# Antibody substitutions against a polymerase beta nucleotidyltransferase domain

The target is a polymerase beta nucleotidyltransferase domain-containing protein from Chloroflexota.

Target sequence: MPFRFILTPMNQQRHAQLKKALDQIFHVLITQYQPEKIILFGSMATGNVTEWSDLDLVIIKETSLPFLQRLKQIALLCLAPVSVNYFIYTPQEFEQMVAERHHFICNEVLAKGKVLYERQPAPAVA

Starting antibody Fv, with heavy chain (HC) and light chain (LC) each numbered sequentially: VH: QVQLVQSGAEVKKPGASVKVSCKAFGYTFTRYFIHWVRQAPGQGLEWVGRIVPLVGYENYAQKFQGRVTMTRDTSISTAYMELSRLRSDDTAVYYCARTATTRGAFDIWGQGTMVTVSS VL: DIQMTQSPSSVSASVGDRVTIACRASESINNFLNWYQQRPGKAPQLLIYAASKLHSGVPSRFSGSGSGTDFTLTINSLQPEDFATYYCQQWLNLYETFGGGTKLEIK

Every structure and every change in binding described here is computed rather than measured.

## The CDR3 loops and HC Y57

Round 1 makes the substitution HC G104A, in CDR-H3, and gives a better predicted binder. The glycine has no steady contact with the target, whereas alanine grazes target H27, and LC Y95 gains a contact with target K20. So light a touch may not explain the gain alone. Alanine also restricts the backbone more than glycine does, which may steady the loop. This variant becomes the incumbent, the design on which the next substitution is made and against which it is judged.

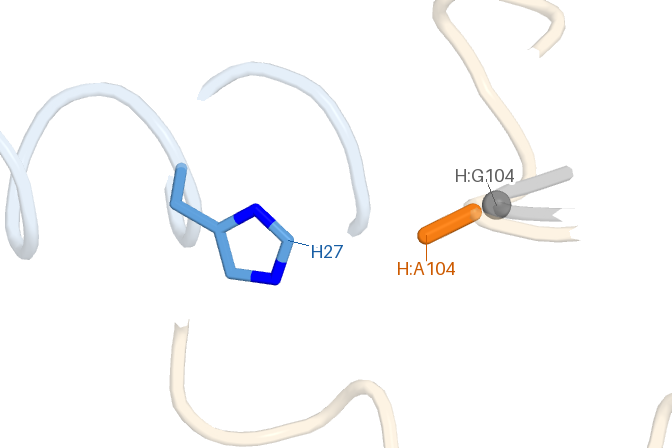
HC G104A beside target H27, with the old side chain in gray, the new one in orange and the target in blue. Only one of the repeated predictions is pictured each time, with dashes for its possible hydrogen bonds; the text goes by what most predictions agree on, which may be fewer bonds.

Round 2 tries HC Y57F, in CDR-H2, and predicted binding is far weaker. The tyrosine rests against target L22, F26 and L116 and hydrogen-bonds to target D23. Phenylalanine keeps the ring but lacks the hydroxyl, and the variant cannot be placed reliably on the target. This suggests that the bond to D23 matters greatly. Y57 stays.

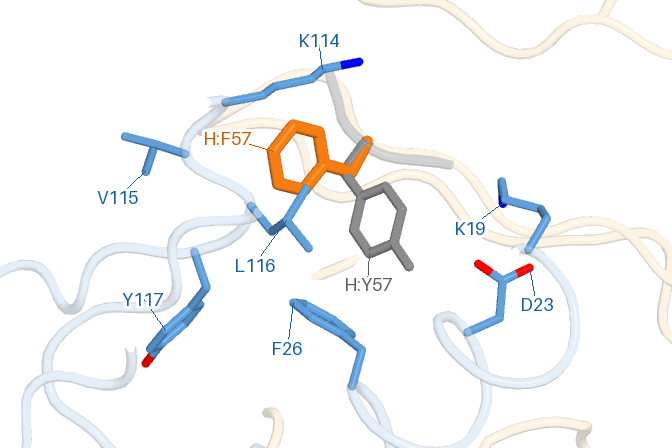
HC Y57F overlaid on the earlier pose, with target residues including D23, F26 and L116.

In round 3, LC Y95K, in CDR-L3, comes out far behind in the prediction. The incumbent's tyrosine lies against target K20, while the variant has no dependable pose. Lysine removes the ring and could bring two positive charges together, though without a pose this is conjecture. The tyrosine is kept.

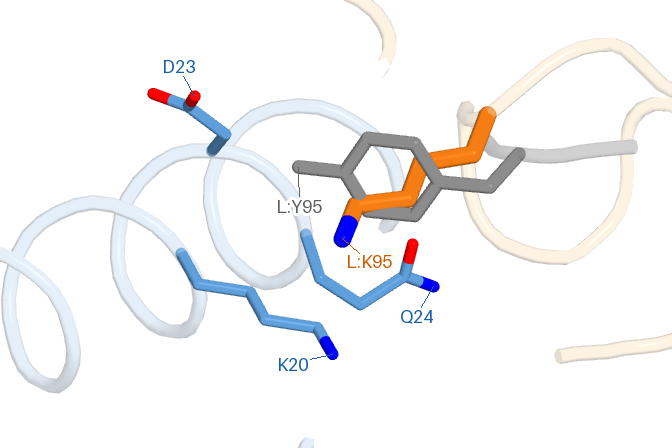
LC Y95K overlaid on the earlier pose, with target K20, D23 and Q24.

Round 4 returns to CDR-H3 with HC T102I, a much poorer predicted binder. Threonine contacts target Q34; with isoleucine, the arrangement of the complex is uncertain. Both side chains branch at the beta carbon, so the lost hydroxyl or the added nonpolar bulk is the likelier cause. The incumbent stands.

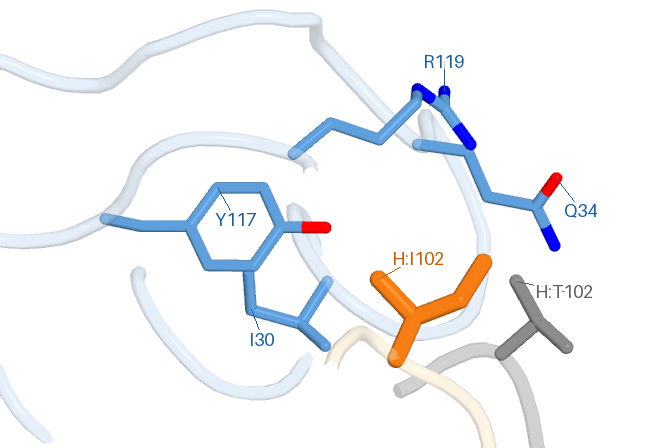
HC T102I with target I30, Q34, Y117 and R119.

With LC E96L in round 5, predicted binding is stronger. This CDR-L3 glutamate has no stable target partner, and leucine only brushes target H27. Elsewhere, HC T101 gains a hydrogen bond to target Y117, while LC Y95 loses its packing against target K20. One reading is that removing an unpartnered charge near the interface lowers the cost of shedding water and lets the loops settle. The incumbent now carries HC G104A and LC E96L.

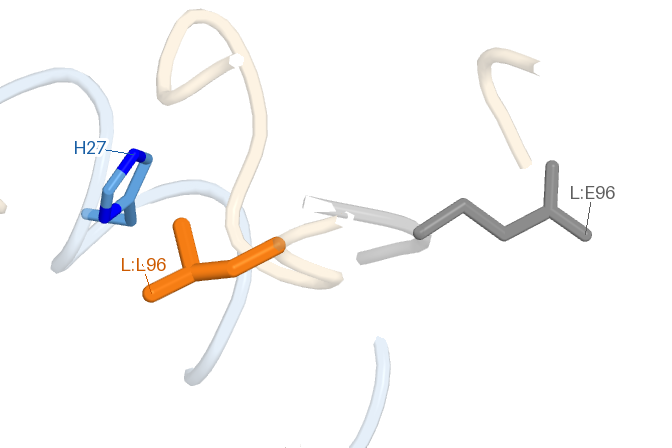
LC E96L beside target H27, with the old binder overlaid on the new pose.

## The heavy chain around target F26 and L116

Round 6 introduces HC F33G, in CDR-H1, and the variant comes out behind in the prediction. Phenylalanine covers a hydrophobic patch of target F26, I30 and Y117, and glycine keeps none of those contacts. The hydrogen bonds from HC R50 to target H27 and from HC T101 to target Y117 also disappear, so the ring probably helps position its neighbours too. F33 is retained.

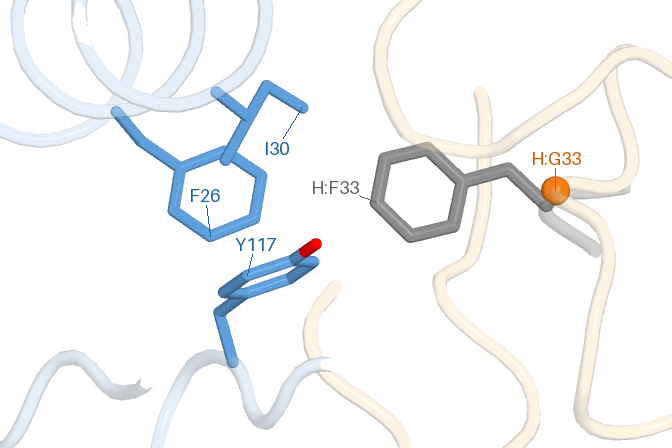
HC F33G with target F26, I30 and Y117.

HC Y57D, in round 7, makes a far poorer predicted binder. No trustworthy pose emerges. Aspartate is presumably too short and polar to replace the ring against target L22, F26 and L116, and it would bring a negative charge toward target D23. The substitution is dropped.

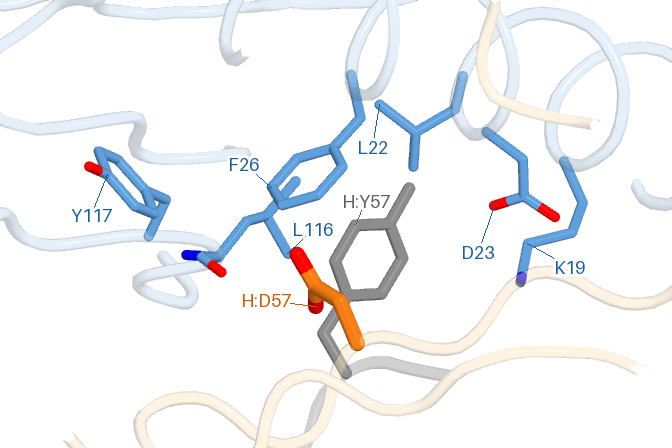
HC Y57D overlaid on the earlier pose, with target residues including L22, D23, F26 and L116.

Round 8 tests HC Y57W, and predicted binding is much weaker. The tyrosine's contacts again give way to an uncertain pose. Tryptophan is aromatic and can donate a hydrogen bond, but it is wider and its donor points elsewhere. The site seems to need tyrosine's geometry as well as its chemistry, and Y57 remains.

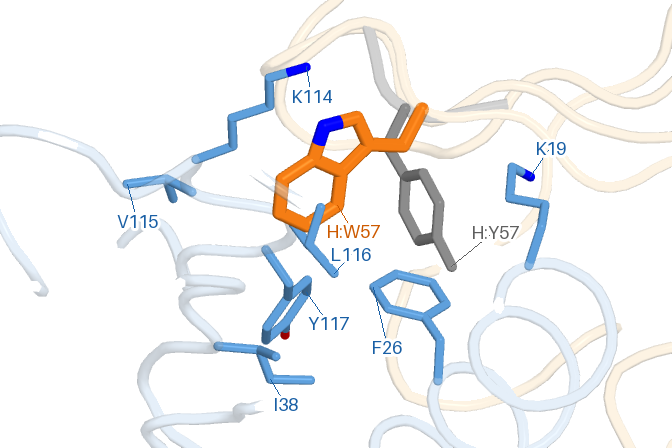
HC Y57W overlaid on the earlier pose, with target residues including K19, F26, L116 and Y117.

In round 9, HC V55F, also in CDR-H2, falls far behind in the prediction. The incumbent's valine sits against V115 and L116 on a target strand, whereas the variant finds no convincing placement. A phenyl ring may simply be too large for this space. Valine stays.

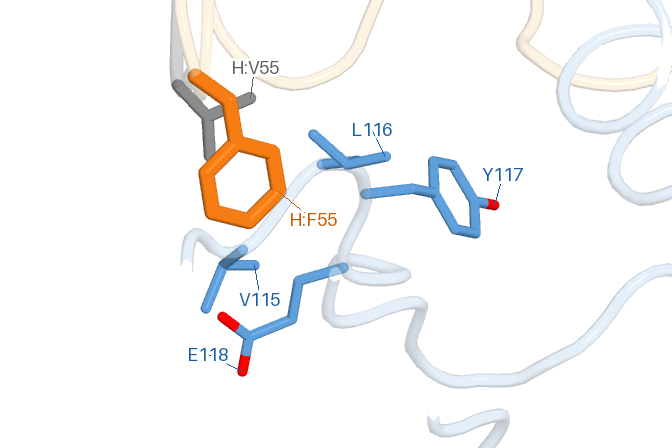
HC V55F overlaid on the earlier pose, with target V115, L116, Y117 and E118.

## CDR-L3 and the tip of CDR-H2

Round 10 makes LC Y95W, a much poorer predicted binder. By now the tyrosine only skims target K20. Tryptophan makes no lasting target contact, and the pose shifts: HC R31 loses its hydrogen bond to the backbone of target P121, and LC L94 loses its packing against target Q24. Since both lysine and tryptophan fare badly here, Y95 may matter mainly for the shape of the antibody's own loop. It is kept.

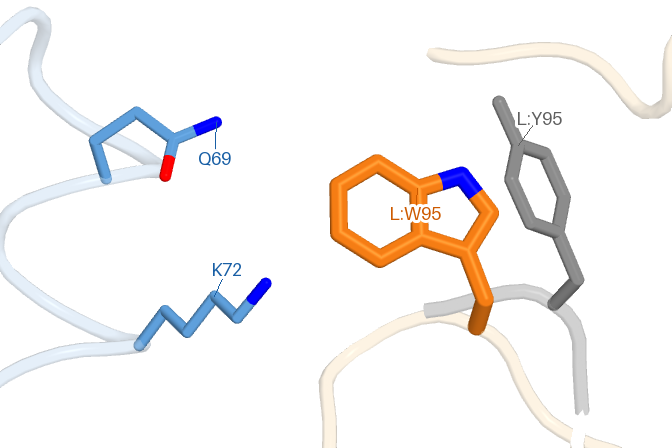
LC Y95W with target Q69 and K72, the old binder overlaid on the new pose.

Round 11 brings HC V55I, and predicted binding is far weaker. Valine touches both target V115 and L116, but isoleucine retains only L116. HC Y57 also loses contact with target L22, and HC T30 loses its hydrogen bond to target Q120. Together with V55F, this suggests a tight fit in which even one extra carbon disturbs the neighbours. The incumbent is unchanged.

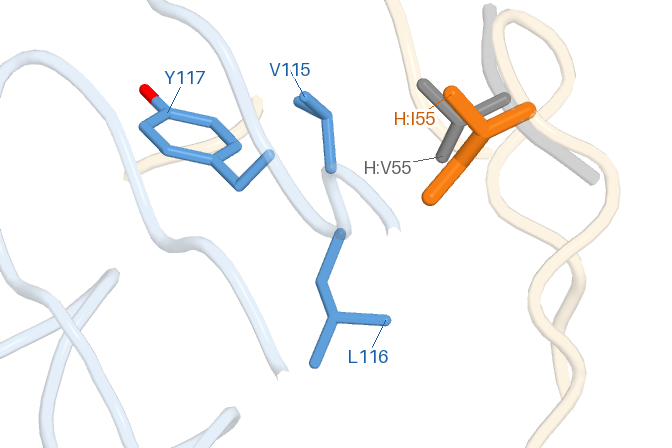
HC V55I with target V115, L116 and Y117.

HC L54N, in round 12, comes out about level in the prediction. At this CDR-H2 position, leucine and asparagine both lie against target Q120. HC T30 gains packing against that glutamine as HC R31 loses it. The contact apparently does not require a hydrophobic side chain, but with no clear gain the incumbent keeps L54.

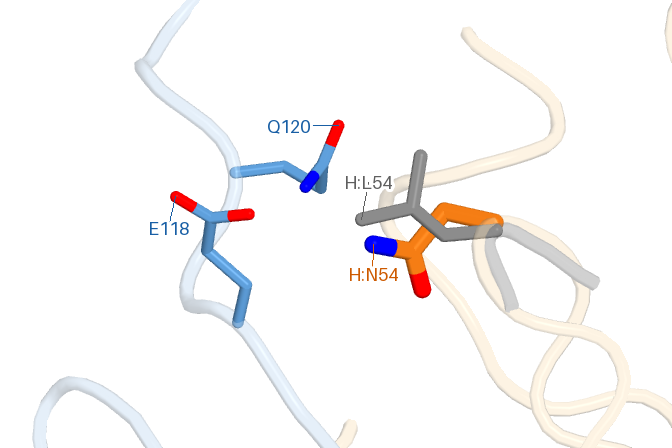
HC L54N with target E118 and Q120.

## The heavy chain at target Q34 and D23

Round 13 tries HC T102E, which comes out ahead in the prediction. Glutamate contacts target Q34 just as threonine does, so the contacts do not explain the gain. Set beside T102I, the result suggests a preference for polar side chains here. HC T102E joins the incumbent.

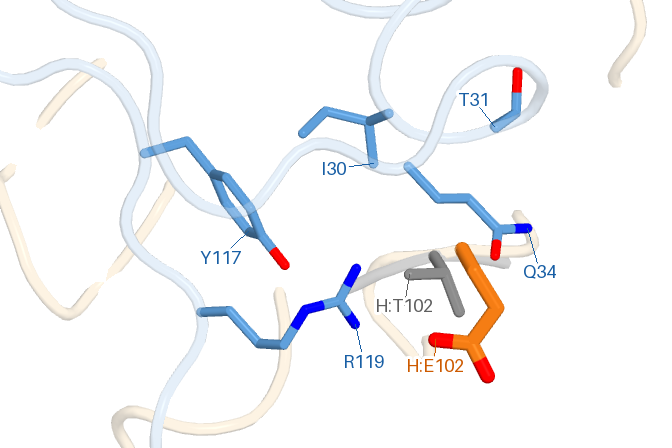
HC T102E with target I30, T31, Q34, Y117 and R119.

In round 14, HC Y57R leaves predicted binding far weaker. Arginine could in principle pair with target D23, yet the variant has no reliable pose. Its flexible, charged chain is probably a poor replacement for a ring against target L22, F26 and L116. Every replacement tried here is consistent with a need for both tyrosine's ring and its hydroxyl, and Y57 stays.

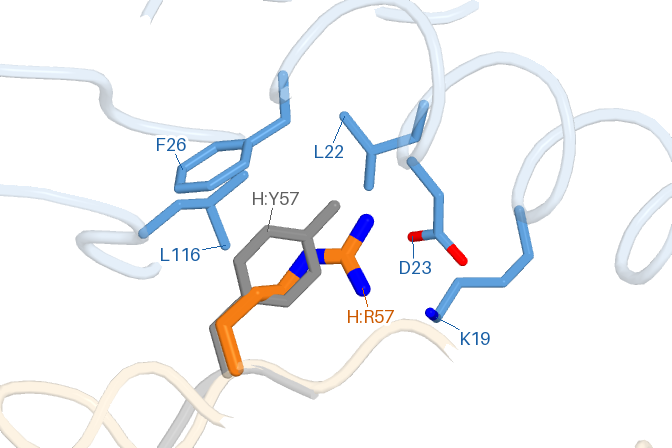
HC Y57R overlaid on the earlier pose, with target K19, L22, D23, F26 and L116.

## The whole interface

The best design of the series combines HC G104A, LC E96L and HC T102E. It is a far better predicted binder than the start, and its interface is modelled with confidence.

Final sequence: VH: QVQLVQSGAEVKKPGASVKVSCKAFGYTFTRYFIHWVRQAPGQGLEWVGRIVPLVGYENYAQKFQGRVTMTRDTSISTAYMELSRLRSDDTAVYYCARTATERAAFDIWGQGTMVTVSS VL: DIQMTQSPSSVSASVGDRVTIACRASESINNFLNWYQQRPGKAPQLLIYAASKLHSGVPSRFSGSGSGTDFTLTINSLQPEDFATYYCQQWLNLYLTFGGGTKLEIK

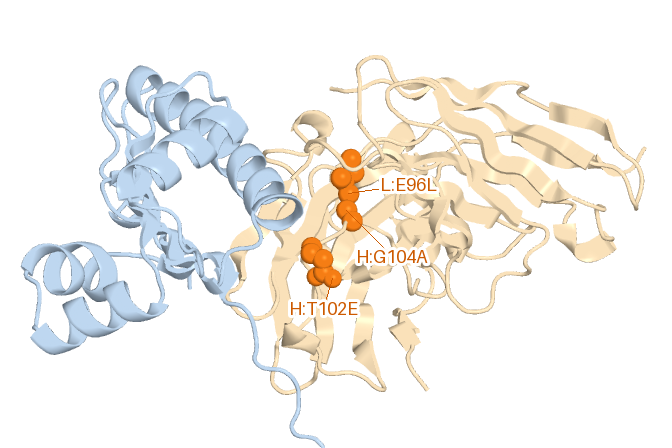
The whole final complex, with the target in pale blue, the binder in pale orange and the side chains that differ from the start as orange spheres.

The predictions favor a binder that covers the hydrophobic surface around target F26 with aromatic rings: phenylalanine at HC 33, reaching target I30 and Y117, and tyrosine at HC 57, reaching target L22 and L116 while bonding to D23. Beside them, HC 55 does best as a compact valine against the target strand. HC R31, R50 and N59 and the backbones of LC W91 and L94 add hydrogen bonds in the model, though no substitution tests them.

Around this core, the predictions favor alanine over glycine at HC 104, leucine over glutamate at LC 96, and tyrosine at LC 95 despite its scant target contact. HC 102 prefers a polar side chain, with glutamate the best tried, while HC 54 accepts leucine or asparagine. The changes to avoid, by these predictions, are replacing HC Y57 or LC Y95, removing the ring of HC F33, enlarging HC V55, and placing a nonpolar isoleucine at HC 102.